The surface we are looking at belongs to the bacterial ribonuclease VapC. It is a patch where strands meet helices, with hydrophobic side chains, a stretch of exposed backbone and several charged residues, and a 65-residue minibinder covers it. Every structure and every effect I describe comes from computation, with nothing measured at the bench.

Here is the target: MNVYAESSAVLAWLLGEALTAQVREVLQRAEIVVASELTLVEVDRVLVRSLALGESTEAATAARRAQMQEAASRWQVLHVTDGIMARARRAFPSEPVRTLDALHLASALEAAAAVSGLELLSLDARVRRSGELLGFRLQPLG

And here is the starting binder: NDDSGLTPAQKRFRANVVFRAVRRAGSTAAMRDIPYDVVERVLREHFPRADDAIVEGVYRFMQAQ

Structure prediction before any mutation:
């Protein structure tokens, strides 16, 4: 099994939120995990916000950044290339699609062209529906 | 001899990304015939975190195809 890990799933996994165990299990089963550099930015923005609002400590923030970096070193982290940007500028079957979701869906499509059986790992209902209409199998199940 | 840290499946994925990009740019070269400098440039355009060991590992994988 190969997955594109969209940011909602990565954040739930990293922060220990609901469905973390299901996401962790999928990530452990996957032979290839593909993610976008956008996810690294999105994670950092959440951590910066939490620290600024006093919802997290500097020590906890540093630990989560290290955990994300270690995971990213094992994953196939894809740059948002001109081709991905171009695809994100075109309509999807599920409009309206938010800009960041379009970039993730376009990145997932690019990855799907380079490996067979790529599934979409996401906890965001809009991303999941858009991915299903594009022909992706969804993770986690259910 | 492979210090890339990539599994064969991960090397396949990266090789396919490079090959598809090279074909989109107009090349008809077979995967094994793509020069090292082209593999390095295109691989880093798609995976900016690729170190020298990763570039070498993907290149050698592509040569073996």
């Amino acid at each position: 099994m190969n997955v594109y890990a969209e940011s909602s799933a990565v954040l739930a996994w990293l922060l220990g939120e609901a469905l973390t165990a299901q996401v962790r299990e999928v990530l452990q089963r996957a032979e290839i995990v593909v993610a976008s550099e956008l996810t690294l930015v999105e994670v950092d923005r959440v951590l910066v916000r939490s620290l600024a609002l006093g919802e997290s400590t500097e020590a906890a923030t540093a630990a989560r950044r290290a955990q994300m970096q270690e995971a990213a070193s094992r994953w196939q982290v894809l740059h948002v290339t001109d081709g991905i940007m171009a695809r994100a500028r075109r309509a999807f079957p599920s409009e309206p699609v938010r800009t960041l979701d379009a970039l993730h869906l376009a990145s997932a499509l690019e990855a799907a062209a380079a490996v067979s059986g790529l599934e979409l790992l996401s906890l965001d209902a809009r991303v999941r529906r858009s991915g299903e209409l594009l022909g992706f199998r969804l993770q986690p199940l259910g | 001899n492979d210090d890339s840290g990539l599994t064969p499946a991960q090397k396949r994925f990266r090789a396919n990304v490079v090959f598809r990009a090279v074909r989109r740019a107009g090349s008809t070269a077979a995967m094994r015939d793509i020069p090292y400098d082209v593999v390095e440039r295109v691989l880093r355009e798609h995976f900016p975190r690729a170190d020298d060991a990763i570039v070498e590992g993907v290149y050698r994988f592509m040569q073996a195809q």

The binder's first helix lies across target V34, Q76 and A114, while the end of its second helix and the following loop run along target Q76 to T81. We compare each mutant with the baseline, meaning the best design so far.

We begin with Q10R, in the first helix, where the glutamine rests against target Q76. The substitution is predicted to be neutral, and we keep the baseline. Arginine still touches Q76. In the binder's loop, P48 gains target V77 and L78, R49 gains target S73, and F47 lets go of Q76, all to no net effect.

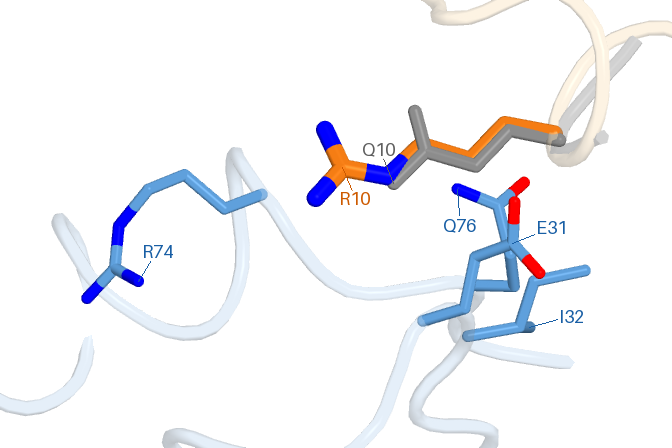
Q10R near target E31, I32, R74 and Q76, with the old side chain gray, the new one orange and target residues blue. Here and below, any dashes link polar atoms that lie close in one sampled model; the discussion ignores those that don't recur across predictions.

Now take F13R. This phenylalanine, also in the first helix, sits among target V34, Q76, A111, A114 and V115. Predicted affinity falls sharply, and the calculation can no longer place the binder with confidence. Presumably this largely hydrophobic site cannot accommodate a charge in place of the ring.

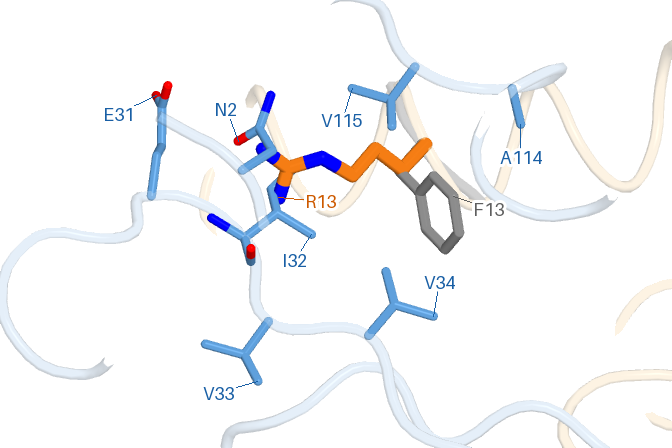
F13R laid onto the earlier design's pose, with target residues including I32, V34, A114 and V115.

F47W enlarges a loop residue that lies against target Q76, V77 and L78. This mutant underperforms in silico. Tryptophan keeps L78 and hydrogen-bonds to the V77 backbone, and binder Q10 gains a bond to the backbone of target R74. But the packing against Q76 and V77 is gone, suggesting that the larger ring fits less well.

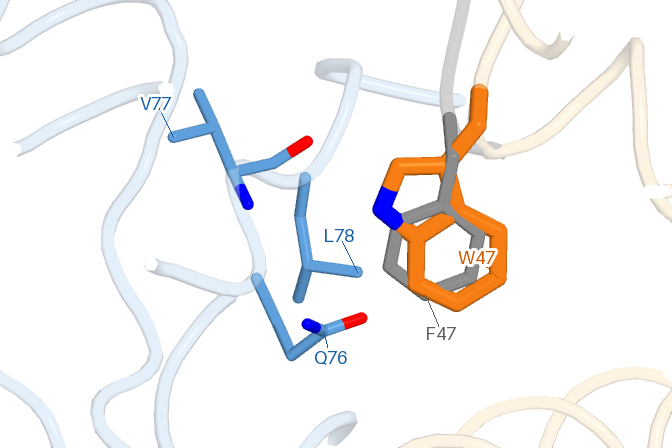
F47W beside target Q76, V77 and L78.

With Q10E, we make the glutamine on target Q76 acidic. Predicted affinity rises, and this mutant becomes the baseline. Glutamate stays on Q76, and the loop contacts shift just as they do with arginine, so contacts alone don't explain the gain. Attraction to nearby target R74 is possible, although no salt bridge appears and arginine here carries no penalty.

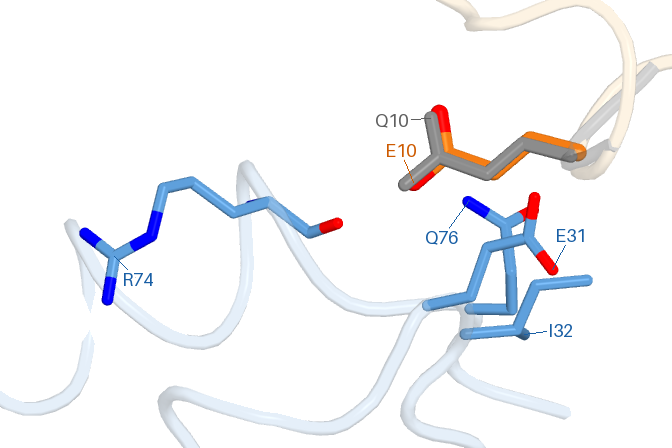
Q10E with target E31, I32, R74 and Q76.

Next door, A9S adds a hydroxyl to an alanine tucked against target E31 and I32. The calculation disfavors it. Serine keeps both neighbors and hydrogen-bonds to E31, while the binder's loop returns to its starting contacts. The new bond may not repay the cost of stripping water from the hydroxyl.

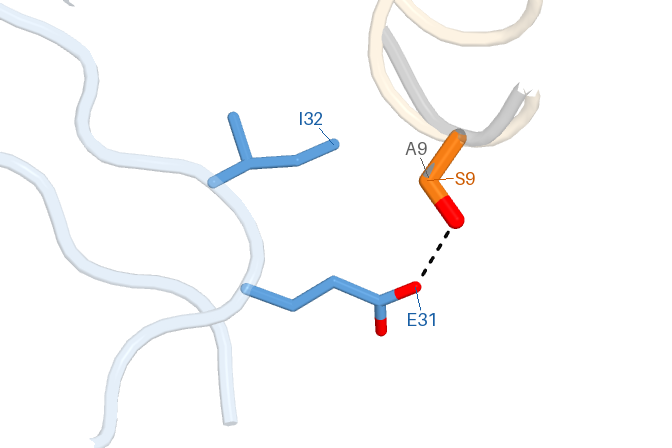
A9S next to target E31 and I32.

F47L takes us back to the loop, where the baseline's phenylalanine now leans only on target L78. The substitution is predicted to weaken binding. Leucine touches L78 too, so the partner is unchanged, but it probably covers that surface less fully than a flat ring does.

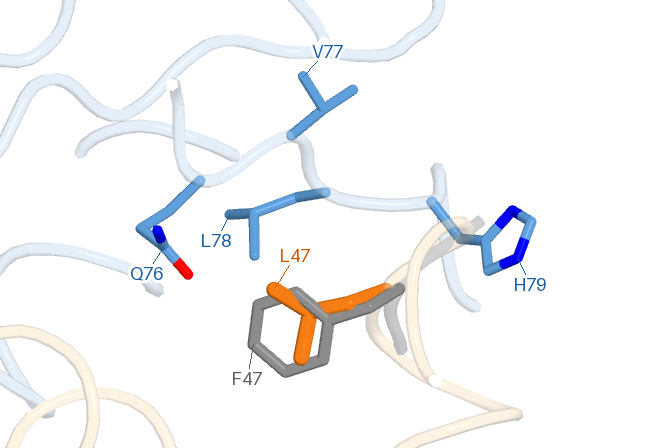
F47L alongside target Q76, V77, L78 and H79.

What about F47S, which swaps the same ring on target L78 for a small polar group? It is predicted to be strongly deleterious. Serine bonds to the backbone of target V77, but both it and binder P48 lose L78. With tryptophan and leucine in mind, I read this as a site that needs hydrophobic cover of a particular shape.

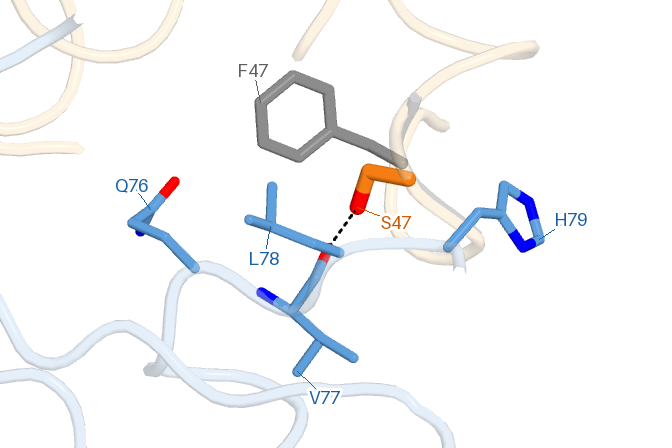
F47S with target residues Q76 through H79.

In the first helix, R14Q replaces an arginine that hydrogen-bonds to target Q76. Predicted affinity hardly moves, and arginine stays. Glutamine bonds to the same partner, so the positive charge seems dispensable.

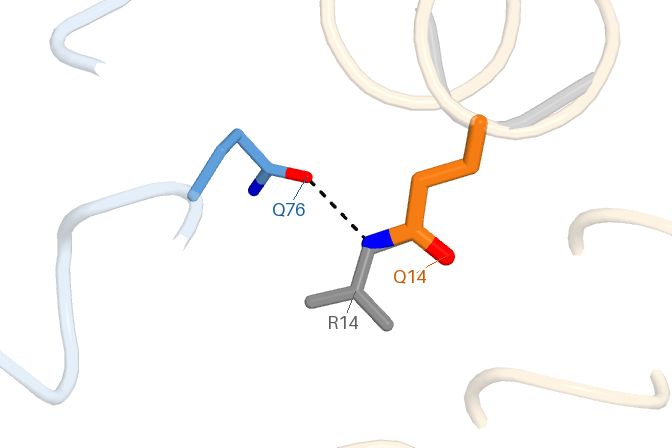
R14Q and target Q76.

F13Y adds a hydroxyl to the ring that, in this baseline, nestles among target V34, Q76, L78, A111, A114 and V115. Predicted affinity falls. Tyrosine loses L78 and A111, although binder R20 picks up target A114. The hydroxyl probably keeps the ring from seating fully, a milder case of the aversion to polar groups we inferred from arginine.

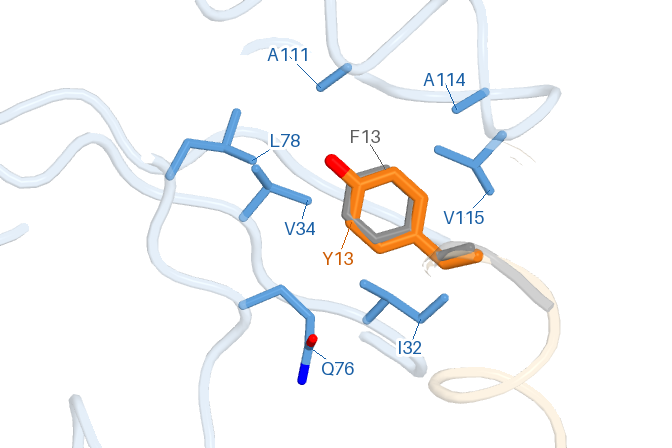
F13Y among target I32, V34, Q76, L78, A111, A114 and V115.

Over in the second helix, E45D shortens a side chain that only grazes target H79 and T81. The calculation has no preference, so the baseline stands. Aspartate is just as peripheral, and there is apparently little here to lose.

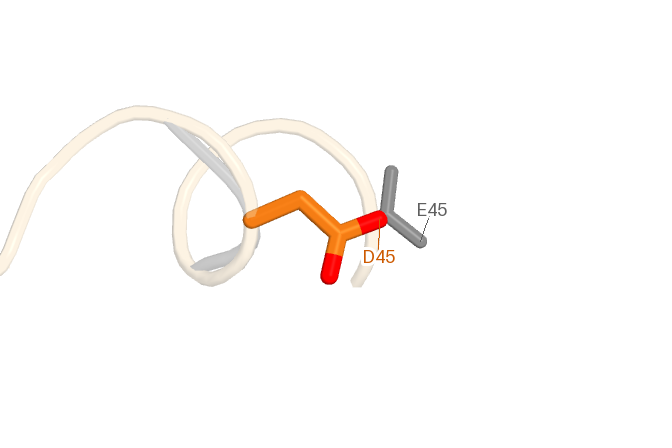
E45D, with no target residue close enough to draw.

L6F sits in the loop before the first helix, where leucine scarcely reaches target Q76. The mutant ties with the baseline in silico and is set aside. Phenylalanine does settle against Q76, but binder E10 loses that contact, so one interaction may simply replace another.

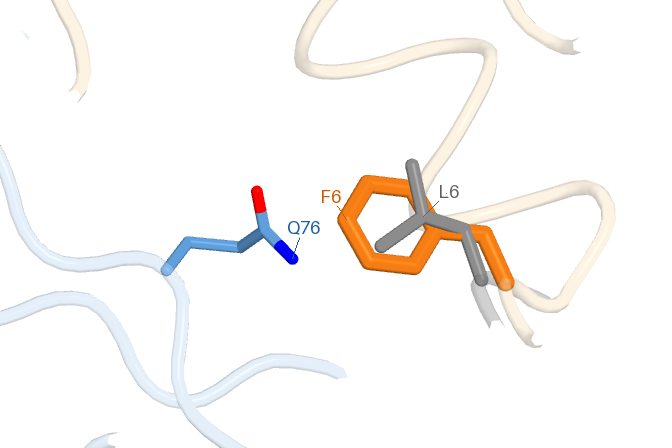
L6F beside target Q76.

Now consider P48V, in the loop after the second helix, where proline lies against target V77, L78 and H79. It is predicted to strengthen binding, and we carry it forward with Q10E. Valine gives up L78, keeps the other two neighbors and forms a backbone-to-backbone hydrogen bond with V77. Binder F47 also gains a backbone hydrogen bond with target H79, and binder R20 reaches target A114. Remember that proline has no amide hydrogen to donate. Restoring one likely lets this loop pair with the edge of the target's strand.

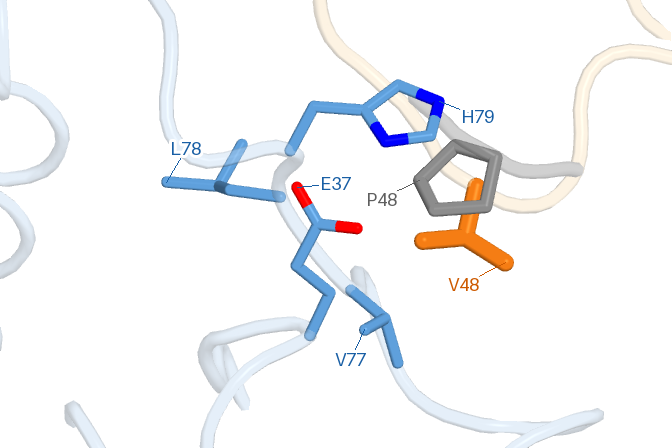
P48V with target E37, V77, L78 and H79.

E45R reverses the charge of the glutamate that skims target H79 and T81. Against the new baseline it is predicted to be neutral, and we leave it behind. Arginine makes no closer approach, which suggests that charge matters as little here as length.

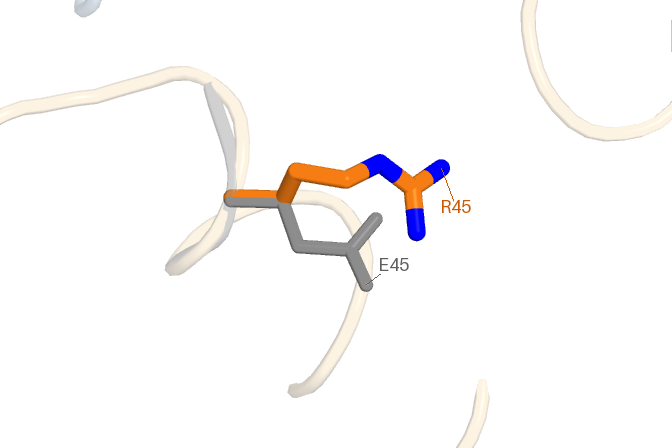
E45R, with no target residue near enough to show.

A30P alters a loop alanine between the binder's first two helices that has no lasting contact with the target. Predicted affinity holds steady, and so does the baseline. Proline finds no partner either, so any stiffening probably occurs too far away to matter.

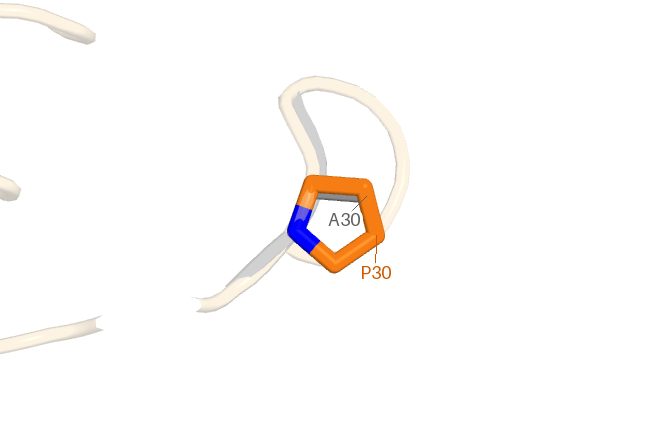
A30P, with no target residue within drawing range.

E10D shortens the acidic side chain resting on target Q76. The calculation rates the two about equally, and we retain glutamate. Aspartate still meets Q76, which fits the idea that negative charge counts for more here than exact reach.

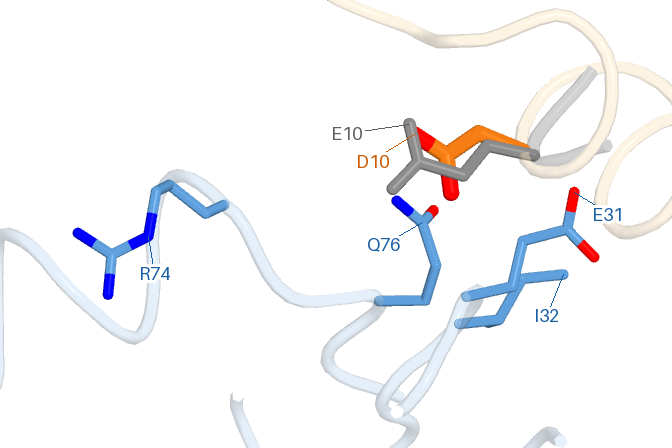
E10D near target E31, I32, R74 and Q76.

In the second helix, R44L replaces an arginine that just brushes target H79. No real change in binding is predicted, and the baseline remains. Leucine is equally marginal, presumably too far out to bury much hydrophobic surface.

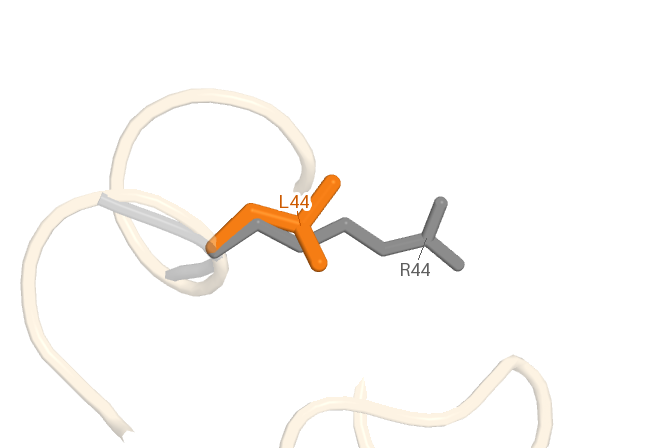
R44L, with no target residue close enough to appear.

V17L enlarges a first-helix valine in faint contact with target A114. In silico the mutant performs much like the baseline, so valine stays. Leucine edges toward target L78 and E110 as well, while binder R20 loses A114. These glancing contacts seem too light to help.

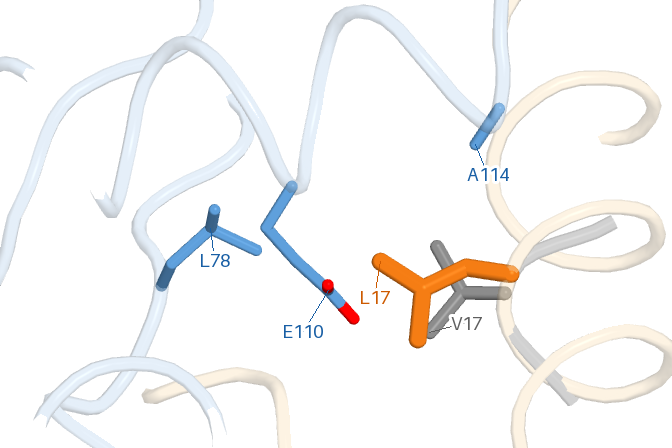
V17L facing target L78, E110 and A114.

We return to L6F, now with binder V48 in place and the leucine still hardly touching target Q76. Again it is predicted to be neutral and is not kept. The ring takes over Q76 from binder E10, and binder R49 loses target S73, so this looks like another even trade.

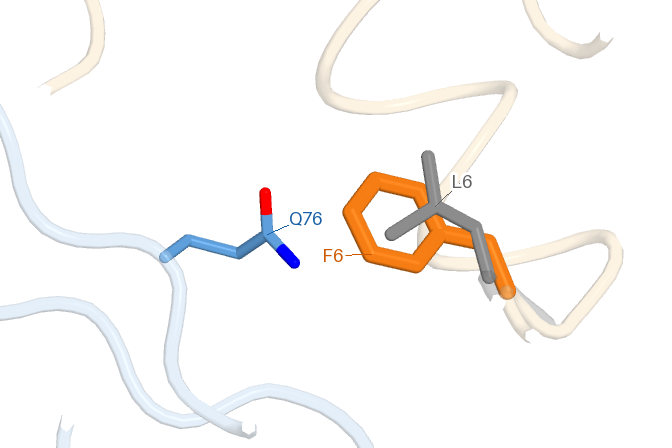
L6F shown with target Q76.

The best design, then, carries Q10E and P48V. It far outperforms the starting binder in silico, and its interface is predicted with confidence.

Here is its sequence: NDDSGLTPAEKRFRANVVFRAVRRAGSTAAMRDIPYDVVERVLREHFVRADDAIVEGVYRFMQAQ

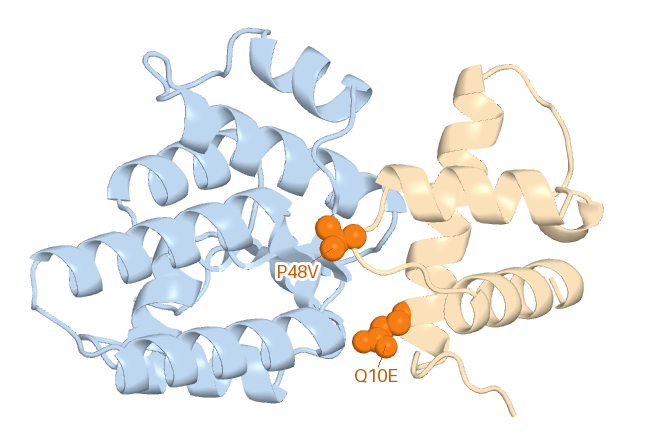
The whole final complex, with the target pale blue, the binder pale orange and the side chains that differ from the start as orange spheres.

So what does this target want from a binder? The predictions favor phenylalanine at binder position 13, among target V34, A111, A114 and V115, and again at 47, over target L78. They favor a loop that pairs its backbone with target V77 and H79, with valine preferred to proline at 48, along with an acidic residue at binder position 10 and alanine over serine at 9. At 14, either arginine or glutamine supplies the hydrogen bond to target Q76.

The modelled interface also pairs binder N16 with target A114, binder R20 with target A113 and A114, and binder H46 with target H79 and T81, while binder R24 forms a salt bridge to target E110. No mutant tests those positions. The substitutions tried at binder positions 6, 17, 30, 44 and 45 make little predicted difference.

What the predictions tell us to avoid is a charge or hydroxyl at 13, a larger or smaller side chain at 47, and giving up well-fitted hydrophobic packing for a new hydrogen bond.